# Shaping a minibinder against a CopC domain protein

The target is a CopC domain-containing protein from Caulobacterales, and the binder is a three-helix minibinder of 86 residues.

Target sequence: MSKILFRAGVGALLAAALVTQASAHAHLVASEPANNAMGAAPKTIALHFSETLMPKFSKIEVSMNGAAVPVKAEIAKDTMTAVPASPFAPGTYQVKWHAVTADSHSVDGTVSFMVH

Starting binder: NSLSENISPSARAQLDAGAAEIIKNYHEAGLSDEEDFVEFVRETFKNQASRIERQVEGVTEEQVAAFVEENMDRILEMLREFLAAQ

Computed backbone of the complex, before any changes:
């Protein structure tokens, strides 16, 4: 393929991809448990985002007192879920998340919850 | 094709801005592996296929995805050349 045709094709790809994305910022819409919630041990952690995610590059991690808590994570569409390998013991937990959205932007954040 | 030789200054600026933005987003996502770069670029362009379909008459989402897959090495070379020019 000629250099000129290829550059035009890529130019159209980049121009089209960028023009309509500039106004939106991805963010966490909801979490279960809610941030700073206190209650019984949840069976599953769920985070819902305003944009579709790239699962391969997105991540969710759970810790208690700085120590990793093993979870099975699933990231699809606009949602991250984490299922603990063992029921959550009483304590305060931090959920650290890294979302890479379909438009290639990334955002980080945390959710805390307490189990009694 | 002669149309590509007449890229306006504003179209050229958009091309450069787009390349810079994808590369910036790759680093901000915390990625550094060459295999991650390839996949990040592929997914970014493919995720925009429906937008391109709406903006360019006679082009389908499937055609955009095929173009990306068939030209992946050349697209990566172009982005790497853009980086070297910085």

The site joins the target's Met54, a short helix carrying Lys56 and Phe57, and the strands and loop from His98 to Ser106. Binder helices 1 and 2 lie across it, while helices 2 and 3 also meet the target's hydrophobic N-terminal stretch. All structures and outcomes here are computed, with no experimental test behind them. Each design is compared with the parent sequence, meaning the best so far.

## The end of helix 1 and the face of helix 2

S4K/E28L/L31S/E81L ranks far lower than the parent sequence. In the parent, binder Leu31 rests on target Phe57 and binder Glu28 makes a backbone hydrogen bond to target Ser106; the other two positions make little or no contact. The variant cannot be placed reliably. Losing leucine's hydrophobic cover over Phe57 is a plausible cause, though the swaps cannot be separated.

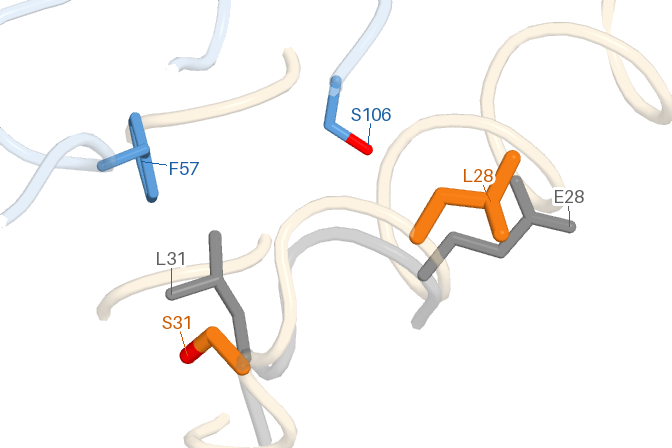
E28L/L31S beside target Phe57 and Ser106, with old side chains gray, new ones orange and target residues blue. Only one of the repeated predictions is pictured each time, with dashes for its possible hydrogen bonds; the text goes by what most predictions agree on, which may be fewer bonds.

Q48Y/R51H/N71Y scores about level. As the binder shifts, position 48 trades target Ala17 for Leu18 and Gln21, position 51 loses its hydrogen bond to target Thr20, and position 71 leaves target Phe6. New packing of binder Phe40 against target Met54 and Val100 may offset the losses.

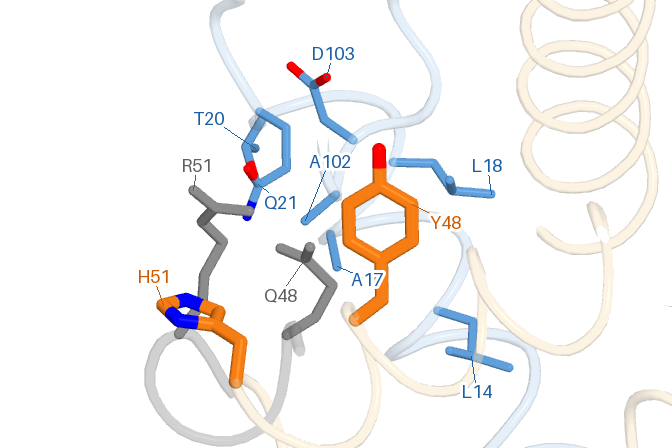
Q48Y/R51H near target Ala17, Leu18, Thr20 and Gln21.

With E43L/I52T/R74K, the ranking hardly moves. Binder Leu43 keeps glutamate's contact with target Met54, suggesting that this contact needs no charge, and binder Lys74 stays on target Phe6. Position 52 lets go of target Leu13, and the salt bridge from binder Glu39 to target Lys56 disappears, without evident net cost.

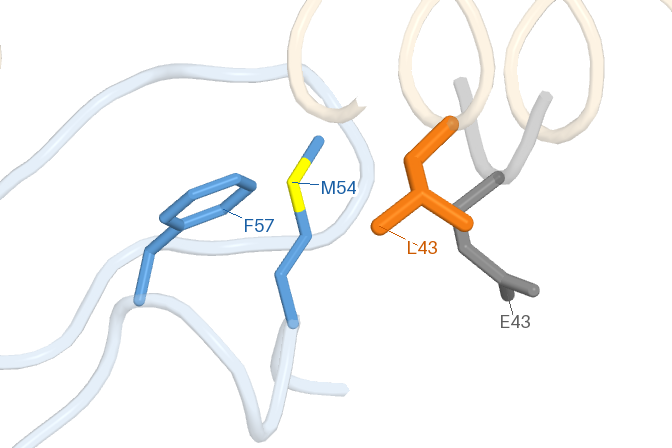
E43L beside target Met54 and Phe57.

A29F alone comes out behind in the prediction. Binder Ala29 makes a backbone hydrogen bond to target His98, whereas phenylalanine lies against target Val100, His105 and Ser106. The binder moves, losing its hydrogen bonds to His105 and Ser106 and pulling its Leu31 off target Phe57. The ring probably prevents the close approach that alanine allows.

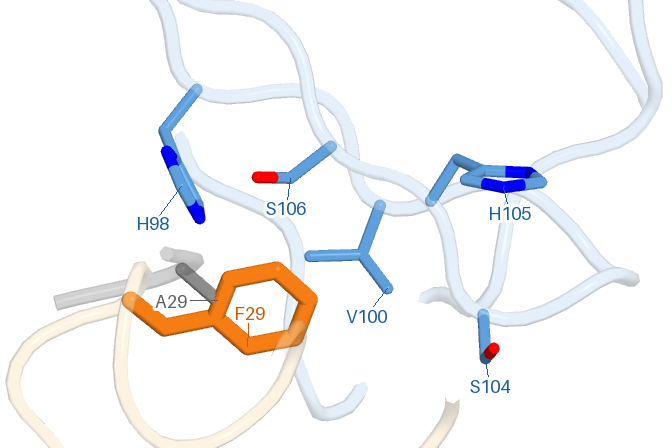
A29F near target His98, Val100, His105 and Ser106, with the old binder laid onto the new pose.

E5K/F40I/Q48S is far inferior by the score. No dependable complex emerges, so only the old contacts can guide us: binder Phe40 sits on target Phe57 and Ser104, binder Gln48 meets target Ala17, and binder Glu5 grazes target Ile4. I suspect that the shorter, branched isoleucine cannot replace the broad aromatic surface.

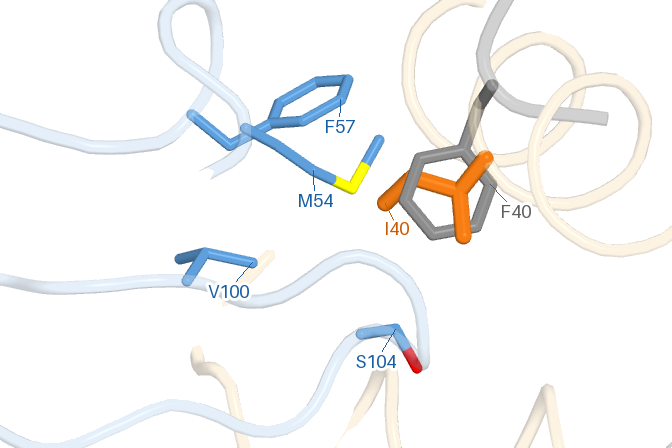
F40I among target Met54, Phe57, Val100 and Ser104.

S4H/E39Y/Q48M/R51V ranks about even with the parent sequence. Binder Tyr39 still covers target Lys56 and Phe57 but cannot form the salt bridge, and binder Val51 touches target Thr20 without hydrogen bonding. Binder Met48 adds target Leu13 to its Ala17 contact, while position 4 has no stable partner. Added packing seems to balance the lost polar interactions.

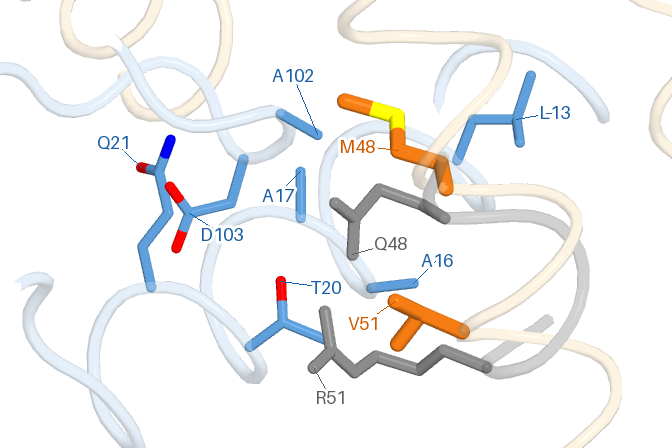
Q48M/R51V near target Leu13, Ala17 and Thr20.

## Helix 3 and the loops

The single swap R74D leaves the score essentially unchanged. The binder's arginine leans on target Phe6, whereas aspartate forms a salt bridge with target Arg7. The charges complement each other, but this peripheral exchange brings no predicted advantage.

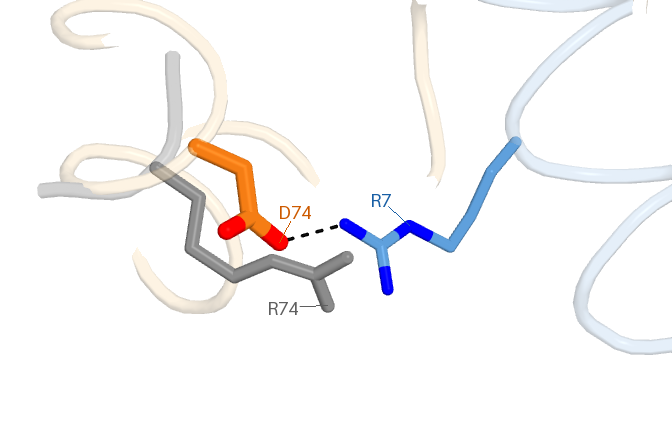
R74D beside target Arg7, with the old binder laid onto the new pose.

E57P ranks higher and becomes the parent sequence. Neither residue at this binder loop position holds a contact with the target, so the effect appears indirect; proline restricts the backbone and may favor a useful loop shape. The binder resettles, bringing its Asn6, Ala11 and Gln14 against target Ile4, Ala12 and Ala15, while giving up hydrogen bonds to target His105 and Ser106.

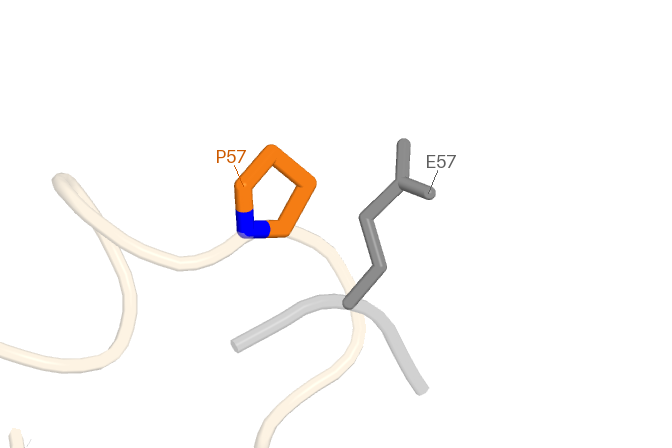
E57P, with the old binder laid onto the new pose and no target residue close enough to draw.

L3S/N6S/E43S scores much like its new parent. The serines at binder positions 3 and 6 release target Arg7 and Ile4, and the one at 43 only brushes target Met54. These contacts look dispensable, although binder Val59 newly meets target Leu13 and may compensate.

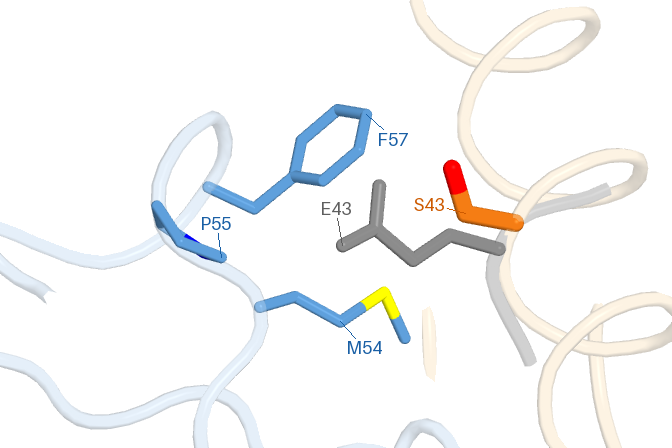
E43S beside target Met54, Pro55 and Phe57.

## The middle of helix 2

L3S/E43A/T44P/R51I comes out far behind. Binder Ala43 still touches target Met54, and position 44 adds target Asp103 to its Ser104 contact, while position 3 loses target Arg7 and position 51 loses target Ala17 and Gln21. Earlier designs tolerate changes at 3, 43 and 51, which points to the proline. Lacking a backbone amide hydrogen, it could distort helix 2 just where it crosses the site.

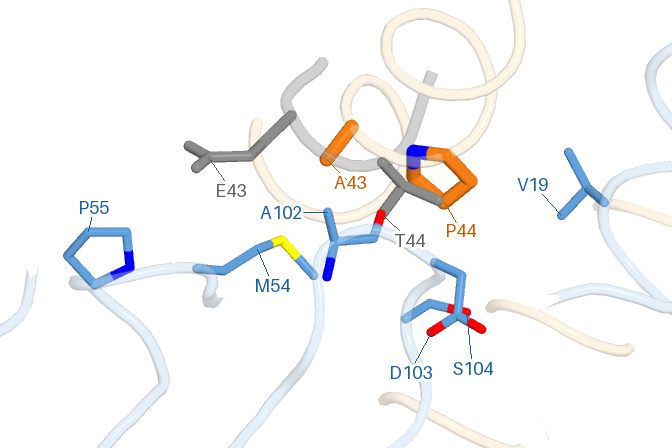
T44P/E43A near target Met54, Asp103 and Ser104.

N1L/F40H/F45M also scores far below the parent sequence. In the parent, binder Phe40 nestles among target Met54, Phe57, Val100 and Ser104, binder Phe45 meets target Leu18, and binder Asn1 is scarcely involved. The variant has no trustworthy placement. Polar histidine probably suits that largely hydrophobic patch poorly, though losing the ring at 45 may contribute.

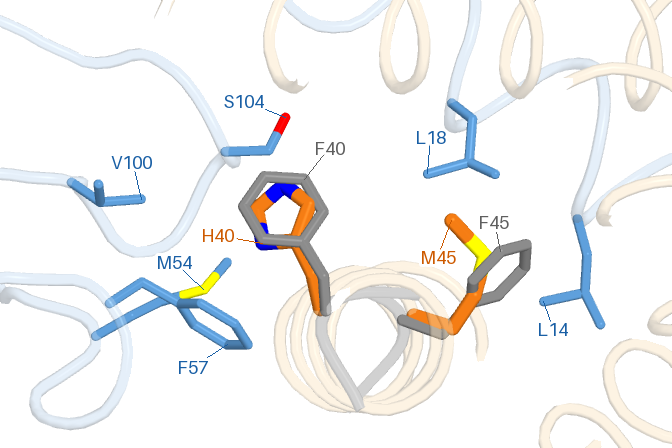
F40H/F45M laid onto the earlier design's pose, near target Leu18, Met54, Phe57 and Val100.

S10A/V38P/Q48M/L79R comes out ahead in the prediction, and all four swaps are carried forward. Only position 48 contacts the target: glutamine skims the surface, whereas methionine settles against target Leu14 and Leu18, with binder Phe45 joining it on Leu14. That hydrophobic match is an appealing explanation, but Q48M also appears in an earlier neutral design, so the credit is uncertain. Binder Pro38 may be tolerated because it lies nearer the start of helix 2 than position 44 does.

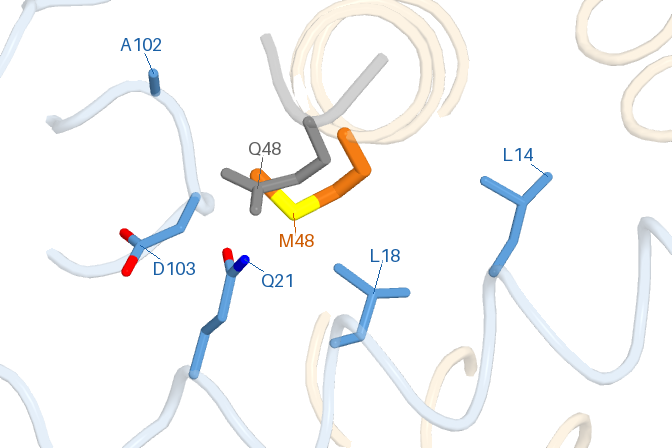
Q48M near target Leu14, Leu18, Gln21 and Asp103.

## The flanks of the interface

N25E/D36N/Q63T/F67Y ranks lower. At binder position 25, the hydrogen bond moves from target Ser104 to His105. Neutral Asn36 on the binder forfeits aspartate's salt bridge to target Lys56 and most of its contact with Phe57, while positions 63 and 67 leave target Phe6 and Gly11. Disturbing the polar pairs around the central patch could explain the drop, but neither swap is tested alone.

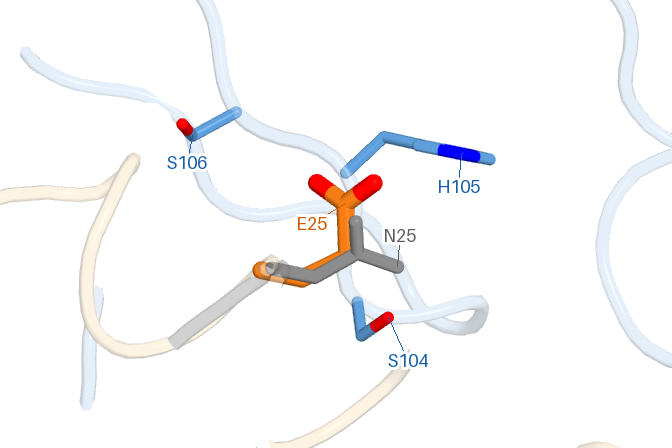
N25E beside target Ser104, His105 and Ser106, with the old binder laid onto the new pose.

Q63E by itself makes no appreciable difference to the ranking. Glutamate, like threonine before it, gives up glutamine's contact with target Phe6. Losing that contact is therefore unlikely to explain the previous design's decline.

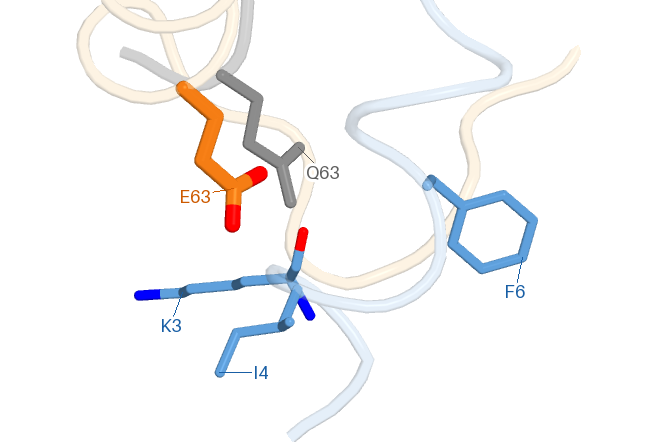
Q63E near target Lys3, Ile4 and Phe6.

## Between target Met54 and Ser104

N6G/T44A/K46D is superior by the score and takes over as the parent sequence. Binder Thr44 presses on target Ser104, whereas alanine only lightly touches target Met54, Ala102 and Ser104. Binder Gly6 and Asp46 have no lasting target partners, and the shifted binder sheds contacts with target Arg7, Val10 and Leu14. The contacts do not explain the gain; alanine's small size and preference for helices are possible contributors.

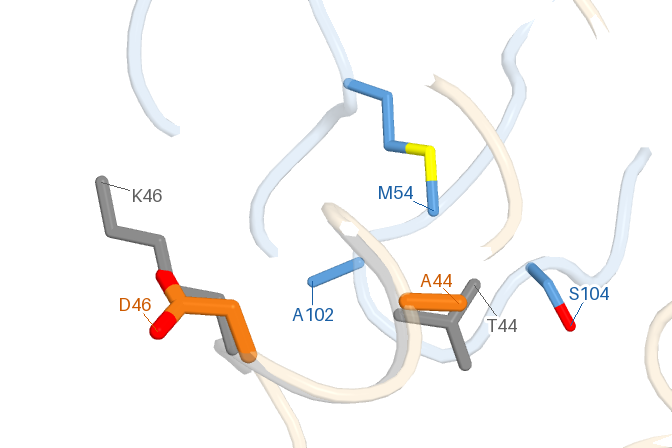
T44A/K46D with target Met54, Ala102 and Ser104, the old binder laid onto the new pose.

A10E/F40W/R51K ranks far below that parent. Binder Trp40 meets the same target residues as phenylalanine, and position 10 stays clear of the target. Binder Lys51 even gains a hydrogen bond to the backbone of target Ala17 and firmer contact with Gln21. Nothing in these contacts accounts for the fall. Tryptophan may be too bulky, which would fit a need for phenylalanine's particular shape: every design replacing it ranks far lower, though always alongside other swaps.

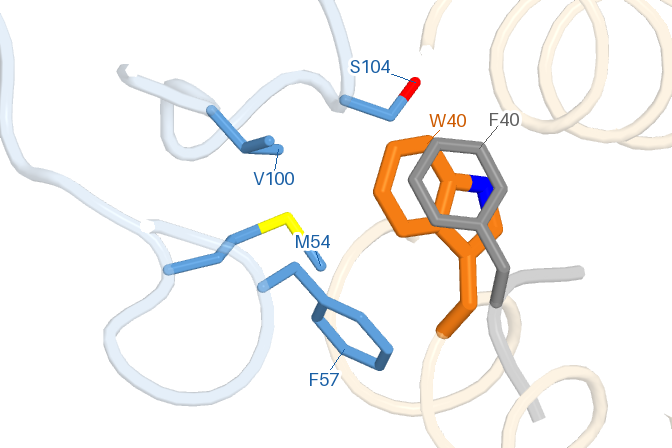
F40W among target Met54, Phe57, Val100 and Ser104.

## The interface as a whole

The best design carries N6G/S10A/V38P/T44A/K46D/Q48M/E57P/L79R. It ranks far higher than the start, and its interface is predicted with confidence.

Final binder: NSLSEGISPAARAQLDAGAAEIIKNYHEAGLSDEEDFPEFVREAFDNMASRIERQVPGVTEEQVAAFVEENMDRILEMRREFLAAQ

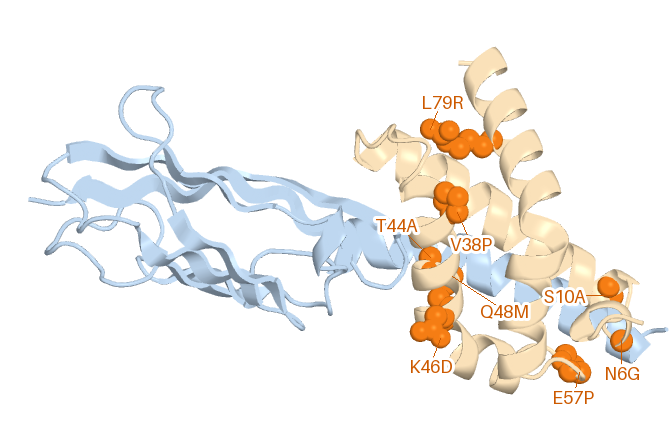
The final complex, with the target pale blue, the binder pale orange and side chains that differ from the start as orange spheres.

The predictions favor a binder centered on phenylalanine at 40, lying against target Met54, Phe57, Val100 and Ser104, with leucine at 31 helping to cover Phe57. Around this center, acidic side chains at 36 and 39 pair with target Lys56, and asparagines at 25 and 47 hydrogen bond to target Ser104 and the Ala102 backbone, although the bonds from 39 and 47 can be lost without evident net cost. Alanine suits 29, where the backbone approaches target His98. The best design also has alanine at 44, methionine at 48 (now against target Asp103) and a loop proline at 57, the only retained swap shown to help alone.

Position 43 and several contacts with the target's N-terminal stretch appear forgiving. The predictions argue against bulk at 29 and, less directly, against replacing Phe40, putting proline in the middle of helix 2, making 31 small and polar, or altering the polar pairs at 25 and 36 together.